Ranking variants of a minibinder against a Chloroflexota peptidase

The target is a peptidase from Chloroflexota, possibly a single domain of the full protein. Its binding site is made mostly of loops, with a few helical residues, and mixes charged, polar and nonpolar side chains.

Target sequence: MNNILLVGGGEFREECLAMDSYLLESLKKKHPRVAIIPTAAANQRPEKAAENGVRYFDSLGANANPILILNRDQAEDETYFSNIHEADLIYLTGGDPKHLLETLYQTPFMATITESVSKGATLAGSSAGAMVLGSRMRFKKWMPAIGLISNTAVLPHHENSIPETVLSENQSELQSGIKLIGIDSATGVFLGDNGVKIAGKGKAIFYSRSTYKIIESAS

Starting minibinder, 68 residues: MSEIFEGLDSPEDFEKAYKKSVEVLKKELGDKVDLEEFKKRWEKIVEEAQNVYDLAYMVKSLFLKFLQ

In silico complex, binder last:
Amino acid sequence: MNNILLVGGGEFREECLAMDSYLLESLKKKHPRVAIIPTAAANQRPEKAAENGVRYFDSLGANANPILILNRDQAEDETYFSNIHEADLIYLTGGDPKHLLETLYQTPFMATITESVSKGATLAGSSAGAMVLGSRMRFKKWMPAIGLISNTAVLPHHENSIPETVLSENQSELQSGIKLIGIDSATGVFLGDNGVKIAGKGKAIFYSRSTYKIIESAS
Amino acid sequence: MSEIFEGLDSPEDFEKAYKKSVEVLKKELGDKVDLEEFKKRWEKIVEEAQNVYDLAYMVKSLFLKFLQ
Repeated sequence: MNNILLVGGGEFREECLAMDSYLLESLKKKHPRVAIIPTAAANQRPEKAAENGVRYFDSLGANANPILILNRDQAEDETYFSNIHEADLIYLTGGDPKHLLETLYQTPFMATITESVSKGATLAGSSAGAMVLGSRMRFKKWMPAIGLISNTAVLPHHENSIPETVLSENQSELQSGIKLIGIDSATGVFLGDNGVKIAGKGKAIFYSRSTYKIIESAS
Repeated sequence: MSEIFEGLDSPEDFEKAYKKSVEVLKKELGDKVDLEEFKKRWEKIVEEAQNVYDLAYMVKSLFLKFLQ
């Protein structure tokens, strides 16, 4: 899997500057093109989420634009896709993970995102946006997710979690071979051809079967 | 204490959570807590929020930080 960033939450805020500076440097472009996709916020403040993301990334020297795919009909209709193929970074905001999954799952829009990543774009997802990229996700109950990352579920906003409790509460999924990645807010897990990197404010916790490993951000 | 931040959906829910948070901070820390700074940061979080799920998490994190 090429260039995926999983963010624990709190996107587009000052606390994320260390993580996002590393992200933008990794794109190797002077003014990287960023697509902000606020689908998860569709039933709340999607335009505000997009505006926050655009303002934030523009302030860091990027060229950011919104792509307002807010429901499944739009995700099926290419006239709403804008210039997503030109993006160096595609960013799924947080919000409602079930709505995000139902909007994107098995749509032309998701296929277009996947194709762009295979051609070198970076895909980032924060909170709900990270959860849906796994093979499983837990939102009130366990359910299938998009499956871009095999045998994996993301647990966002993880800074107050007790790892032993996470193991015991999710034993069935862990024993079936699902790995859990707990990611603190303002913290990112970079998945790329050169392995895994943690950057940002906090830490990530990798759970497998009956054990876990805590990895602090490199700063 | 943790129930302060459960099931928050409406502006009224967040106002109630704010008031309870202030009550707990006063009780636990008294004069040691800067309640004016807490109010300022809470209001900024609410103003900047883009969805209810992250909002609830962010105000809970603020509360726990001030409680330390």

Nothing here has been measured; all structures and outcomes are computed predictions.

The starting binder meets the target with the end of helix 2 (E47, E48), a short loop (A49 to N51) and helix 3 (V52 onward). Each round makes one replacement in the working design, meaning the best binder so far, and is judged against it.

1. Q50M is predicted to be worse. In the binder's loop, Q50 hydrogen bonds to target E11 and N52 and rests against target A49. The variant cannot be placed reliably, so its contacts are unknown, but methionine is poorly equipped to replace either hydrogen bond.

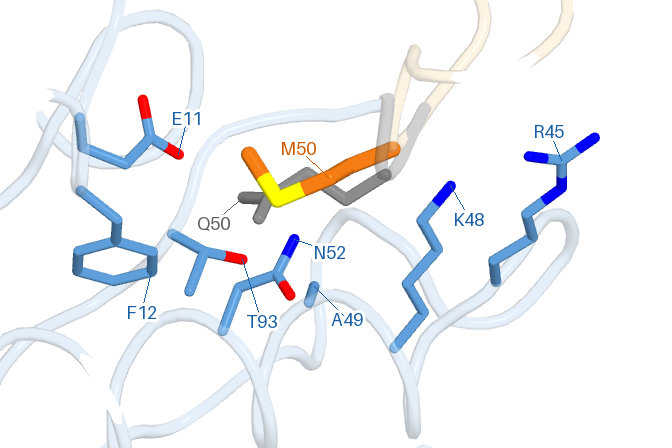
Q50M near target E11, A49 and N52, with the old side chain gray, the new one orange and target residues blue. Each close-up shows one of several predicted models, with close polar atoms joined by dashes; the text counts only contacts that most of the models share.

2. N51M in the binder is expected to lower affinity for the target. N51, also in the loop, lies against target G95. There is no trustworthy model of the new complex, though a longer side chain may fit badly so close to the target's backbone.

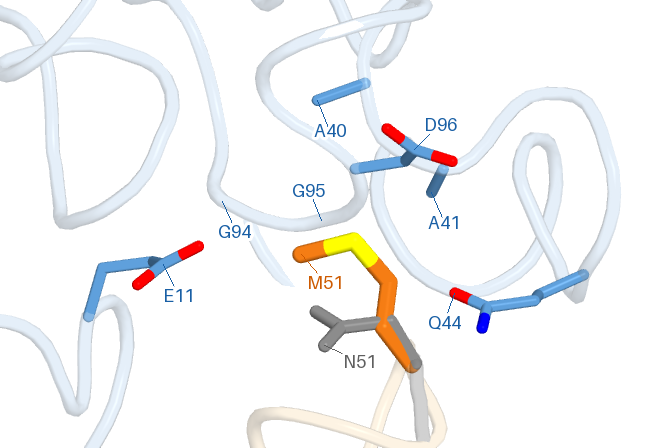
N51M laid onto the earlier design's pose, with target Q44, G94 and G95.

3. For S61K, the affinity prediction is a decline from the working design. S61, on binder helix 3, only grazes target E159. Lysine might seem a natural partner for that glutamate, but the variant's position is uncertain and the contacts do not explain the result.

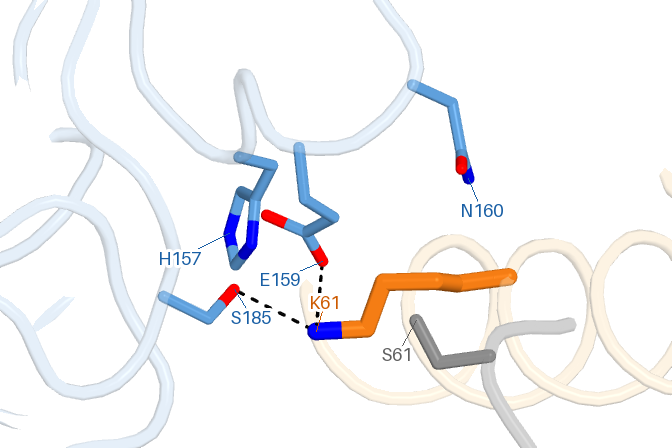
S61K with target H157, E159 and N160.

4. With the working design as the baseline, E48N leaves predicted affinity about level. On binder helix 2, E48 makes a salt bridge with target R13 and a backbone hydrogen bond to target N52. The variant has no dependable pose, but the tolerance for a neutral residue suggests the salt bridge is dispensable. The working design keeps E48.

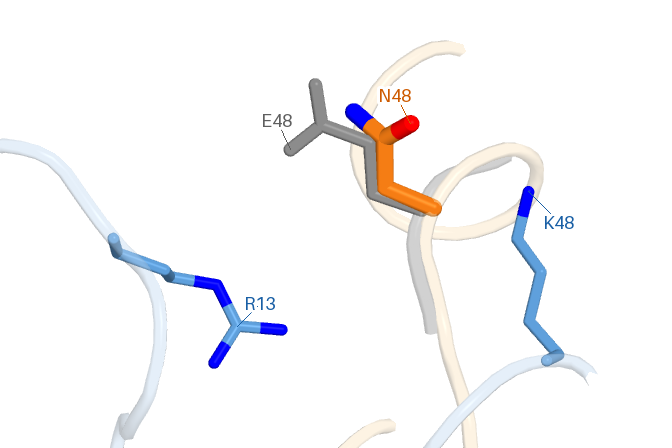
E48N with target R13 and K48.

5. The Q50R variant's predicted affinity sinks below the working design's. Arginine could in principle pair with target E11, one of glutamine's hydrogen bond partners, but no clear binding arrangement emerges. Its positive charge may be unwelcome beside target R45 and K48.

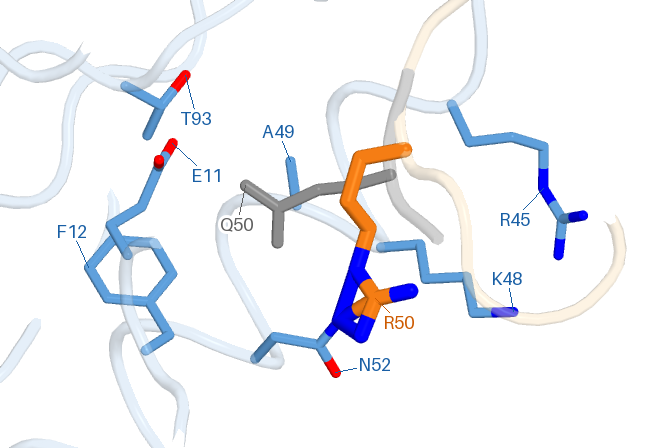
Q50R with target E11, R45, K48 and N52.

6. For E48I, the computed call is worse. Isoleucine cannot keep the salt bridge to target R13, but neither could asparagine, so lost charge is an unlikely explanation on its own. With the new contacts unresolved, a tentative reading is that this position prefers a polar side chain to a branched, greasy one.

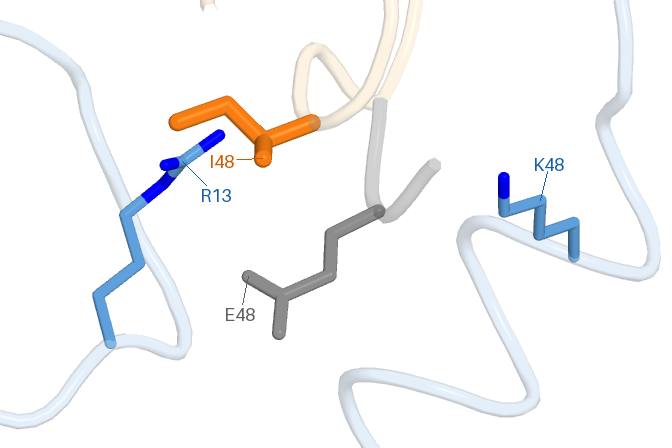
E48I with target R13 and K48.

7. D54L is expected to weaken binding. D54, on binder helix 3, sits close to the like charge of target E11 and hydrogen bonds to target H157. Leucine would remove both the repulsion and the bond. The variant cannot be positioned with confidence, but the polar contact may be worth more than the repulsion costs.

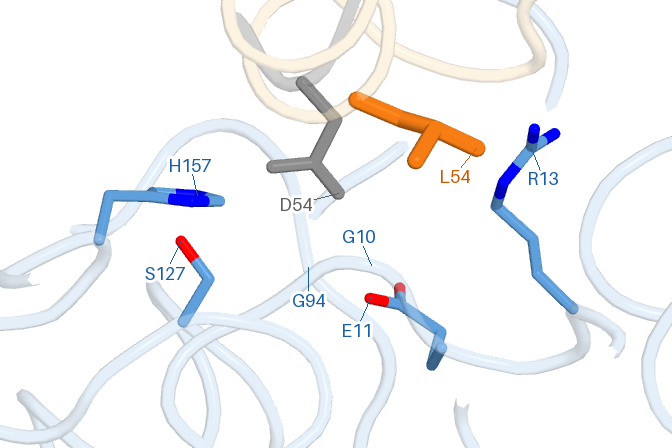
D54L with target E11, S127 and H157.

8. The affinity prediction for Q50Y is an improvement over the working design. Tyrosine keeps the hydrogen bond to target E11 and gives up the one to N52. It now lies against target R45, K48 and T93 as well as A49, and its backbone hydrogen bonds to the backbone of R45. Elsewhere, binder S61 gains a hydrogen bond to target E159. The likely advantage is a broad ring that covers more surface while still offering a polar tip. Q50Y is carried forward.

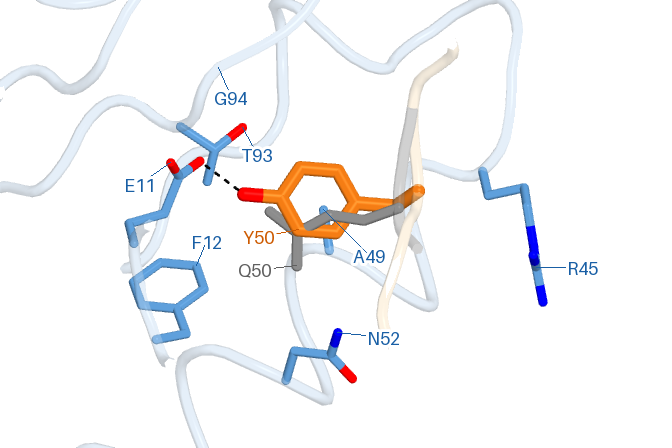
Q50Y with target E11, R45, A49, N52 and T93.

9. Relative to the working design, N51L lowers predicted affinity sharply. Asparagine sits against target G95, whereas the leucine variant finds no convincing placement. Two hydrophobic replacements have now lost ground here, which suggests that this part of the loop needs a compact, polar residue.

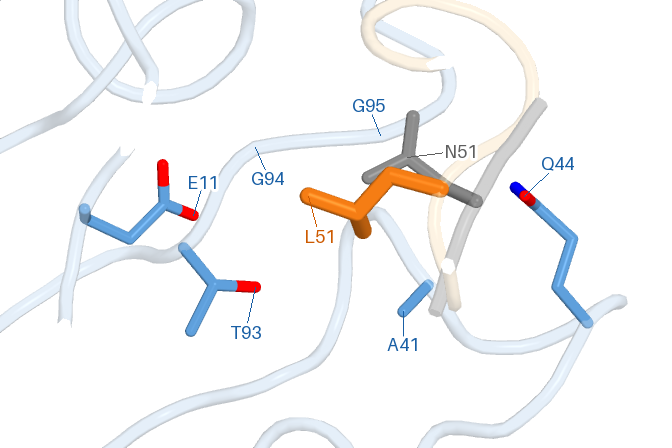
N51L with target Q44, G94 and G95.

10. The M58E variant's modelled affinity rises above the working design's. On binder helix 3, methionine simply leans on target R13, while glutamate forms a salt bridge with it. Binder E48 loses its own bridge to R13, so the arginine effectively changes partners and may be better served from position 58. Binder Y53 also gains a hydrogen bond to target D96, and binder K65 is no longer close to the like charge of target K201. M58E joins the working design.

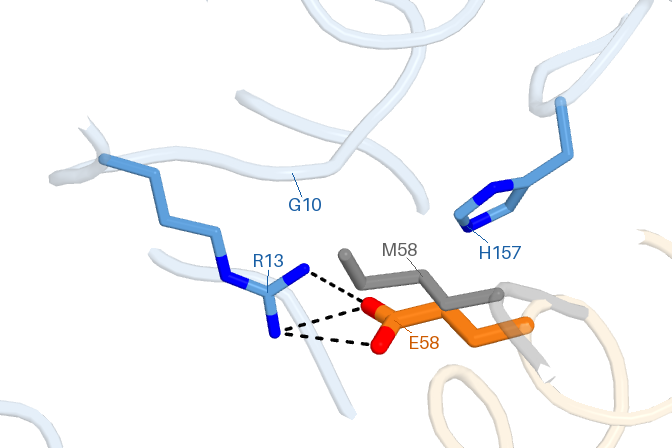
M58E with target G10, R13 and H157.

11. S61E comes out worse in the prediction. In the current working design, serine only brushes target E159 and N160. Glutamate puts a negative charge beside E159, and binder K65 is again near target K201. Repulsion is plausible, but lysine also fared worse here, so small size or neutrality may be what matters.

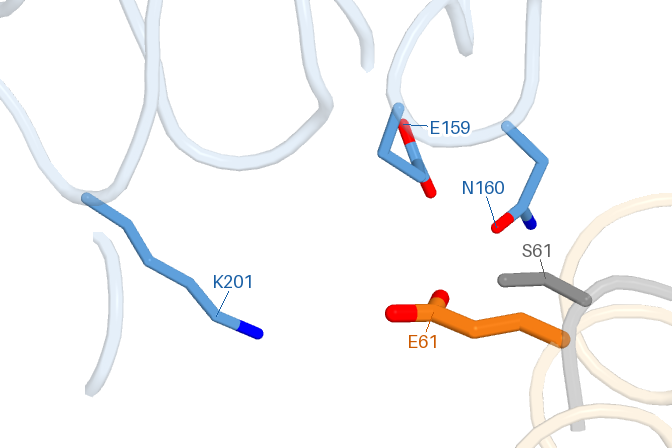
S61E with target E159, N160 and K201.

12. D9E in the binder is expected to raise affinity for the target. D9 lies in a loop early in the chain and has no consistent target contact. Glutamate carries the same charge one methylene farther out, apparently enough to reach target K140, with which it forms a salt bridge. The hydrogen bond from binder Y53 to target D96 is lost. D9E is kept.

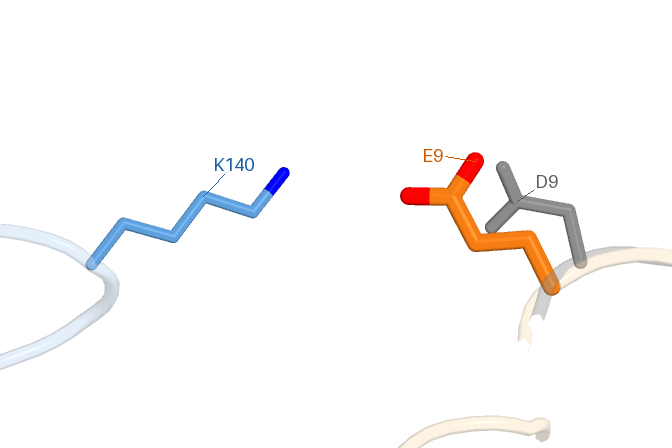
D9E with target K140.

13. For Y57N, predicted affinity shows a large decline from the working design. At this helix 3 position, both tyrosine and asparagine rest against target H157, so no lost partner explains the drop. Presumably a small amide is a poor substitute for an aromatic ring against histidine.

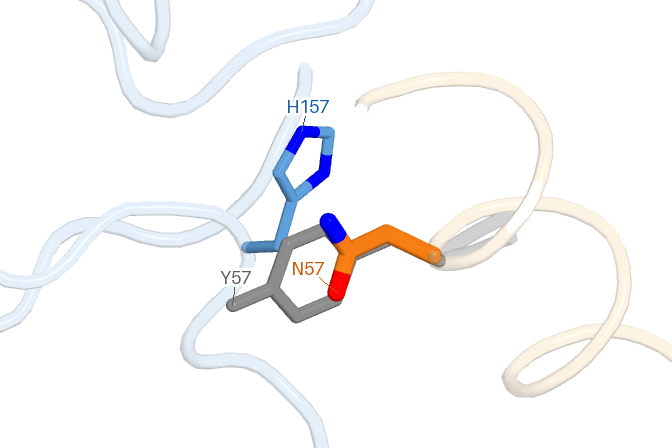
Y57N with target H157.

14. Against the working design, L64N lowers computed affinity. L64, farther along binder helix 3, presses against target N160, while asparagine hardly reaches it. Leucine's bulk seems useful even against a polar partner, and asparagine's weaker preference for helices may add to the cost.

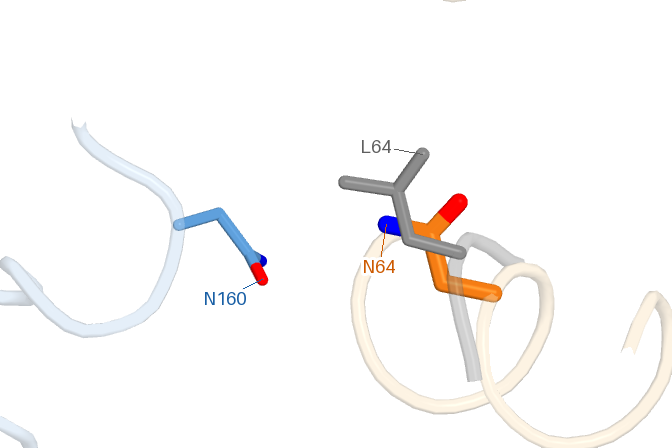
L64N with target N160.

15. The Y50E variant's predicted affinity falls far below the working design's. Glutamate retains the backbone bond with target R45 and the contacts with K48 and A49, and it hydrogen bonds to target N52. Binder N51 also picks up contact with target Q44. However, the packing against R45 disappears, and the hydrogen bond to target E11 gives way to two negative charges side by side. Those changes probably outweigh the gains.

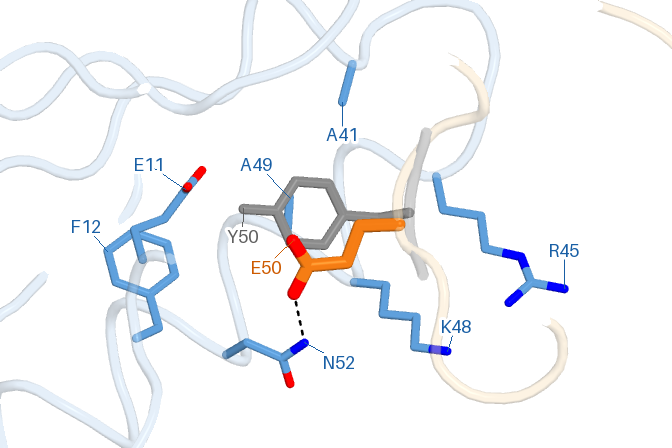
Y50E with target E11, R45, K48, A49 and N52.

16. V52Y is predicted to be better. At the start of binder helix 3, valine touches target Q44 and makes a backbone hydrogen bond to it. Tyrosine keeps the packing without that bond. Meanwhile, binder E47 gains a backbone hydrogen bond to target R45, and binder Y53 settles against target P97. The benefit may therefore come partly from how the neighbours sit. V52Y is carried forward.

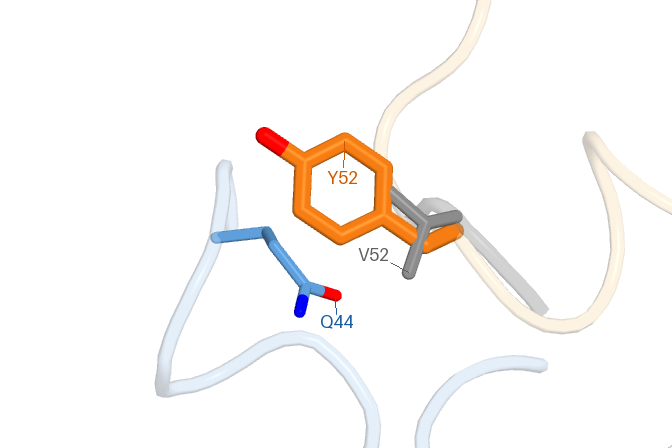
V52Y with target Q44.

17. Y53T is expected to reduce affinity greatly. From binder helix 3, Y53 covers a hydrophobic patch formed by target P97, M131 and F139. Threonine contacts target G95 instead, and binder D54 stops packing against target H157. The short side chain seems unable to span the patch.

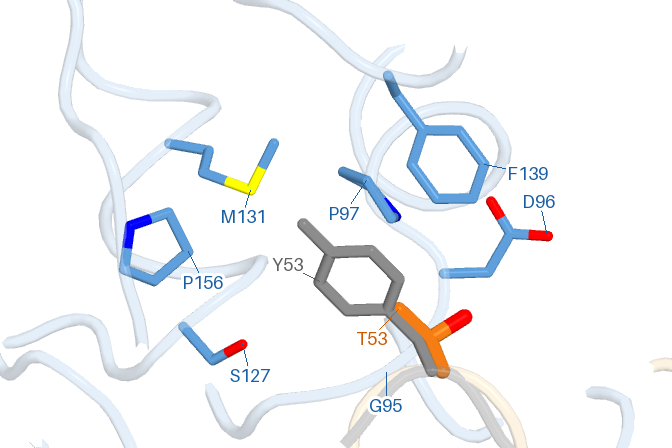
Y53T with target G95, P97, M131 and F139.

18. The affinity prediction for Y50Q is a steep decline from the working design. Restoring glutamine keeps contact with target A49 and recovers the hydrogen bond to N52, but loses the bonds to E11 and R45 and the packing against R45 and K48. Binder N51 gains contact with target Q44 and a hydrogen bond to the backbone of G94, while binder Y53 trades target M131 for G95. These adjustments apparently cannot make up for the missing tyrosine.

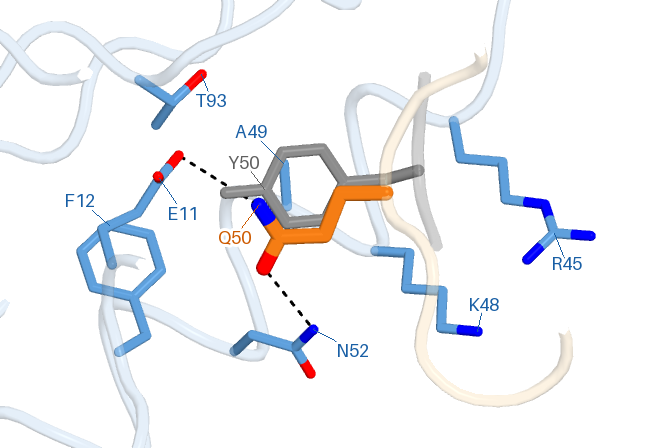
Y50Q with target E11, R45, K48, A49 and N52.

The best design overall is the one from round 16, carrying D9E, Q50Y, V52Y and M58E. It ranks far above the start, and its interface is predicted with confidence.

Final sequence: MSEIFEGLESPEDFEKAYKKSVEVLKKELGDKVDLEEFKKRWEKIVEEAYNYYDLAYEVKSLFLKFLQ

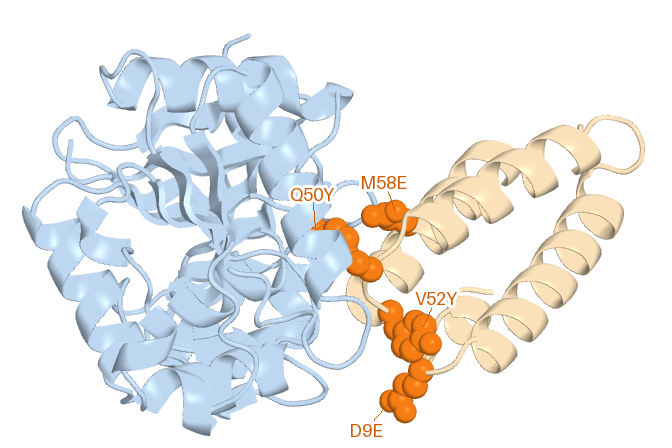
The whole final complex, with the target pale blue, the binder pale orange and the side chains that differ from the start as orange spheres.

For this target, the predictions favor an interface built on binder positions 50, 51, 53 and 57, where replacements cost the most. Tyrosine at 50 lies along target R45, K48 and A49 while hydrogen bonding to E11, and a compact asparagine at 51 fits against target G95. Tyrosine at 53 covers the target's P97, M131 and F139 patch, and tyrosine at 57 meets target H157.

Around that core, they favor tyrosine at 52 against target Q44, leucine at 64 against target N160, and glutamates at 9 and 58 to pair with target K140 and R13. Aspartate at 54 is worth keeping despite nearby target E11, probably for its hydrogen bonds to target S127 and H157. Position 48 accepts either glutamate or asparagine, and serine is the best of the residues tried at 61.

The changes to avoid, by the same predictions, are aliphatic replacements at binder positions 48, 50, 51 and 54, a charge of either sign at 50 or 61, and smaller polar residues in place of the packing side chains at 50, 53, 57 and 64.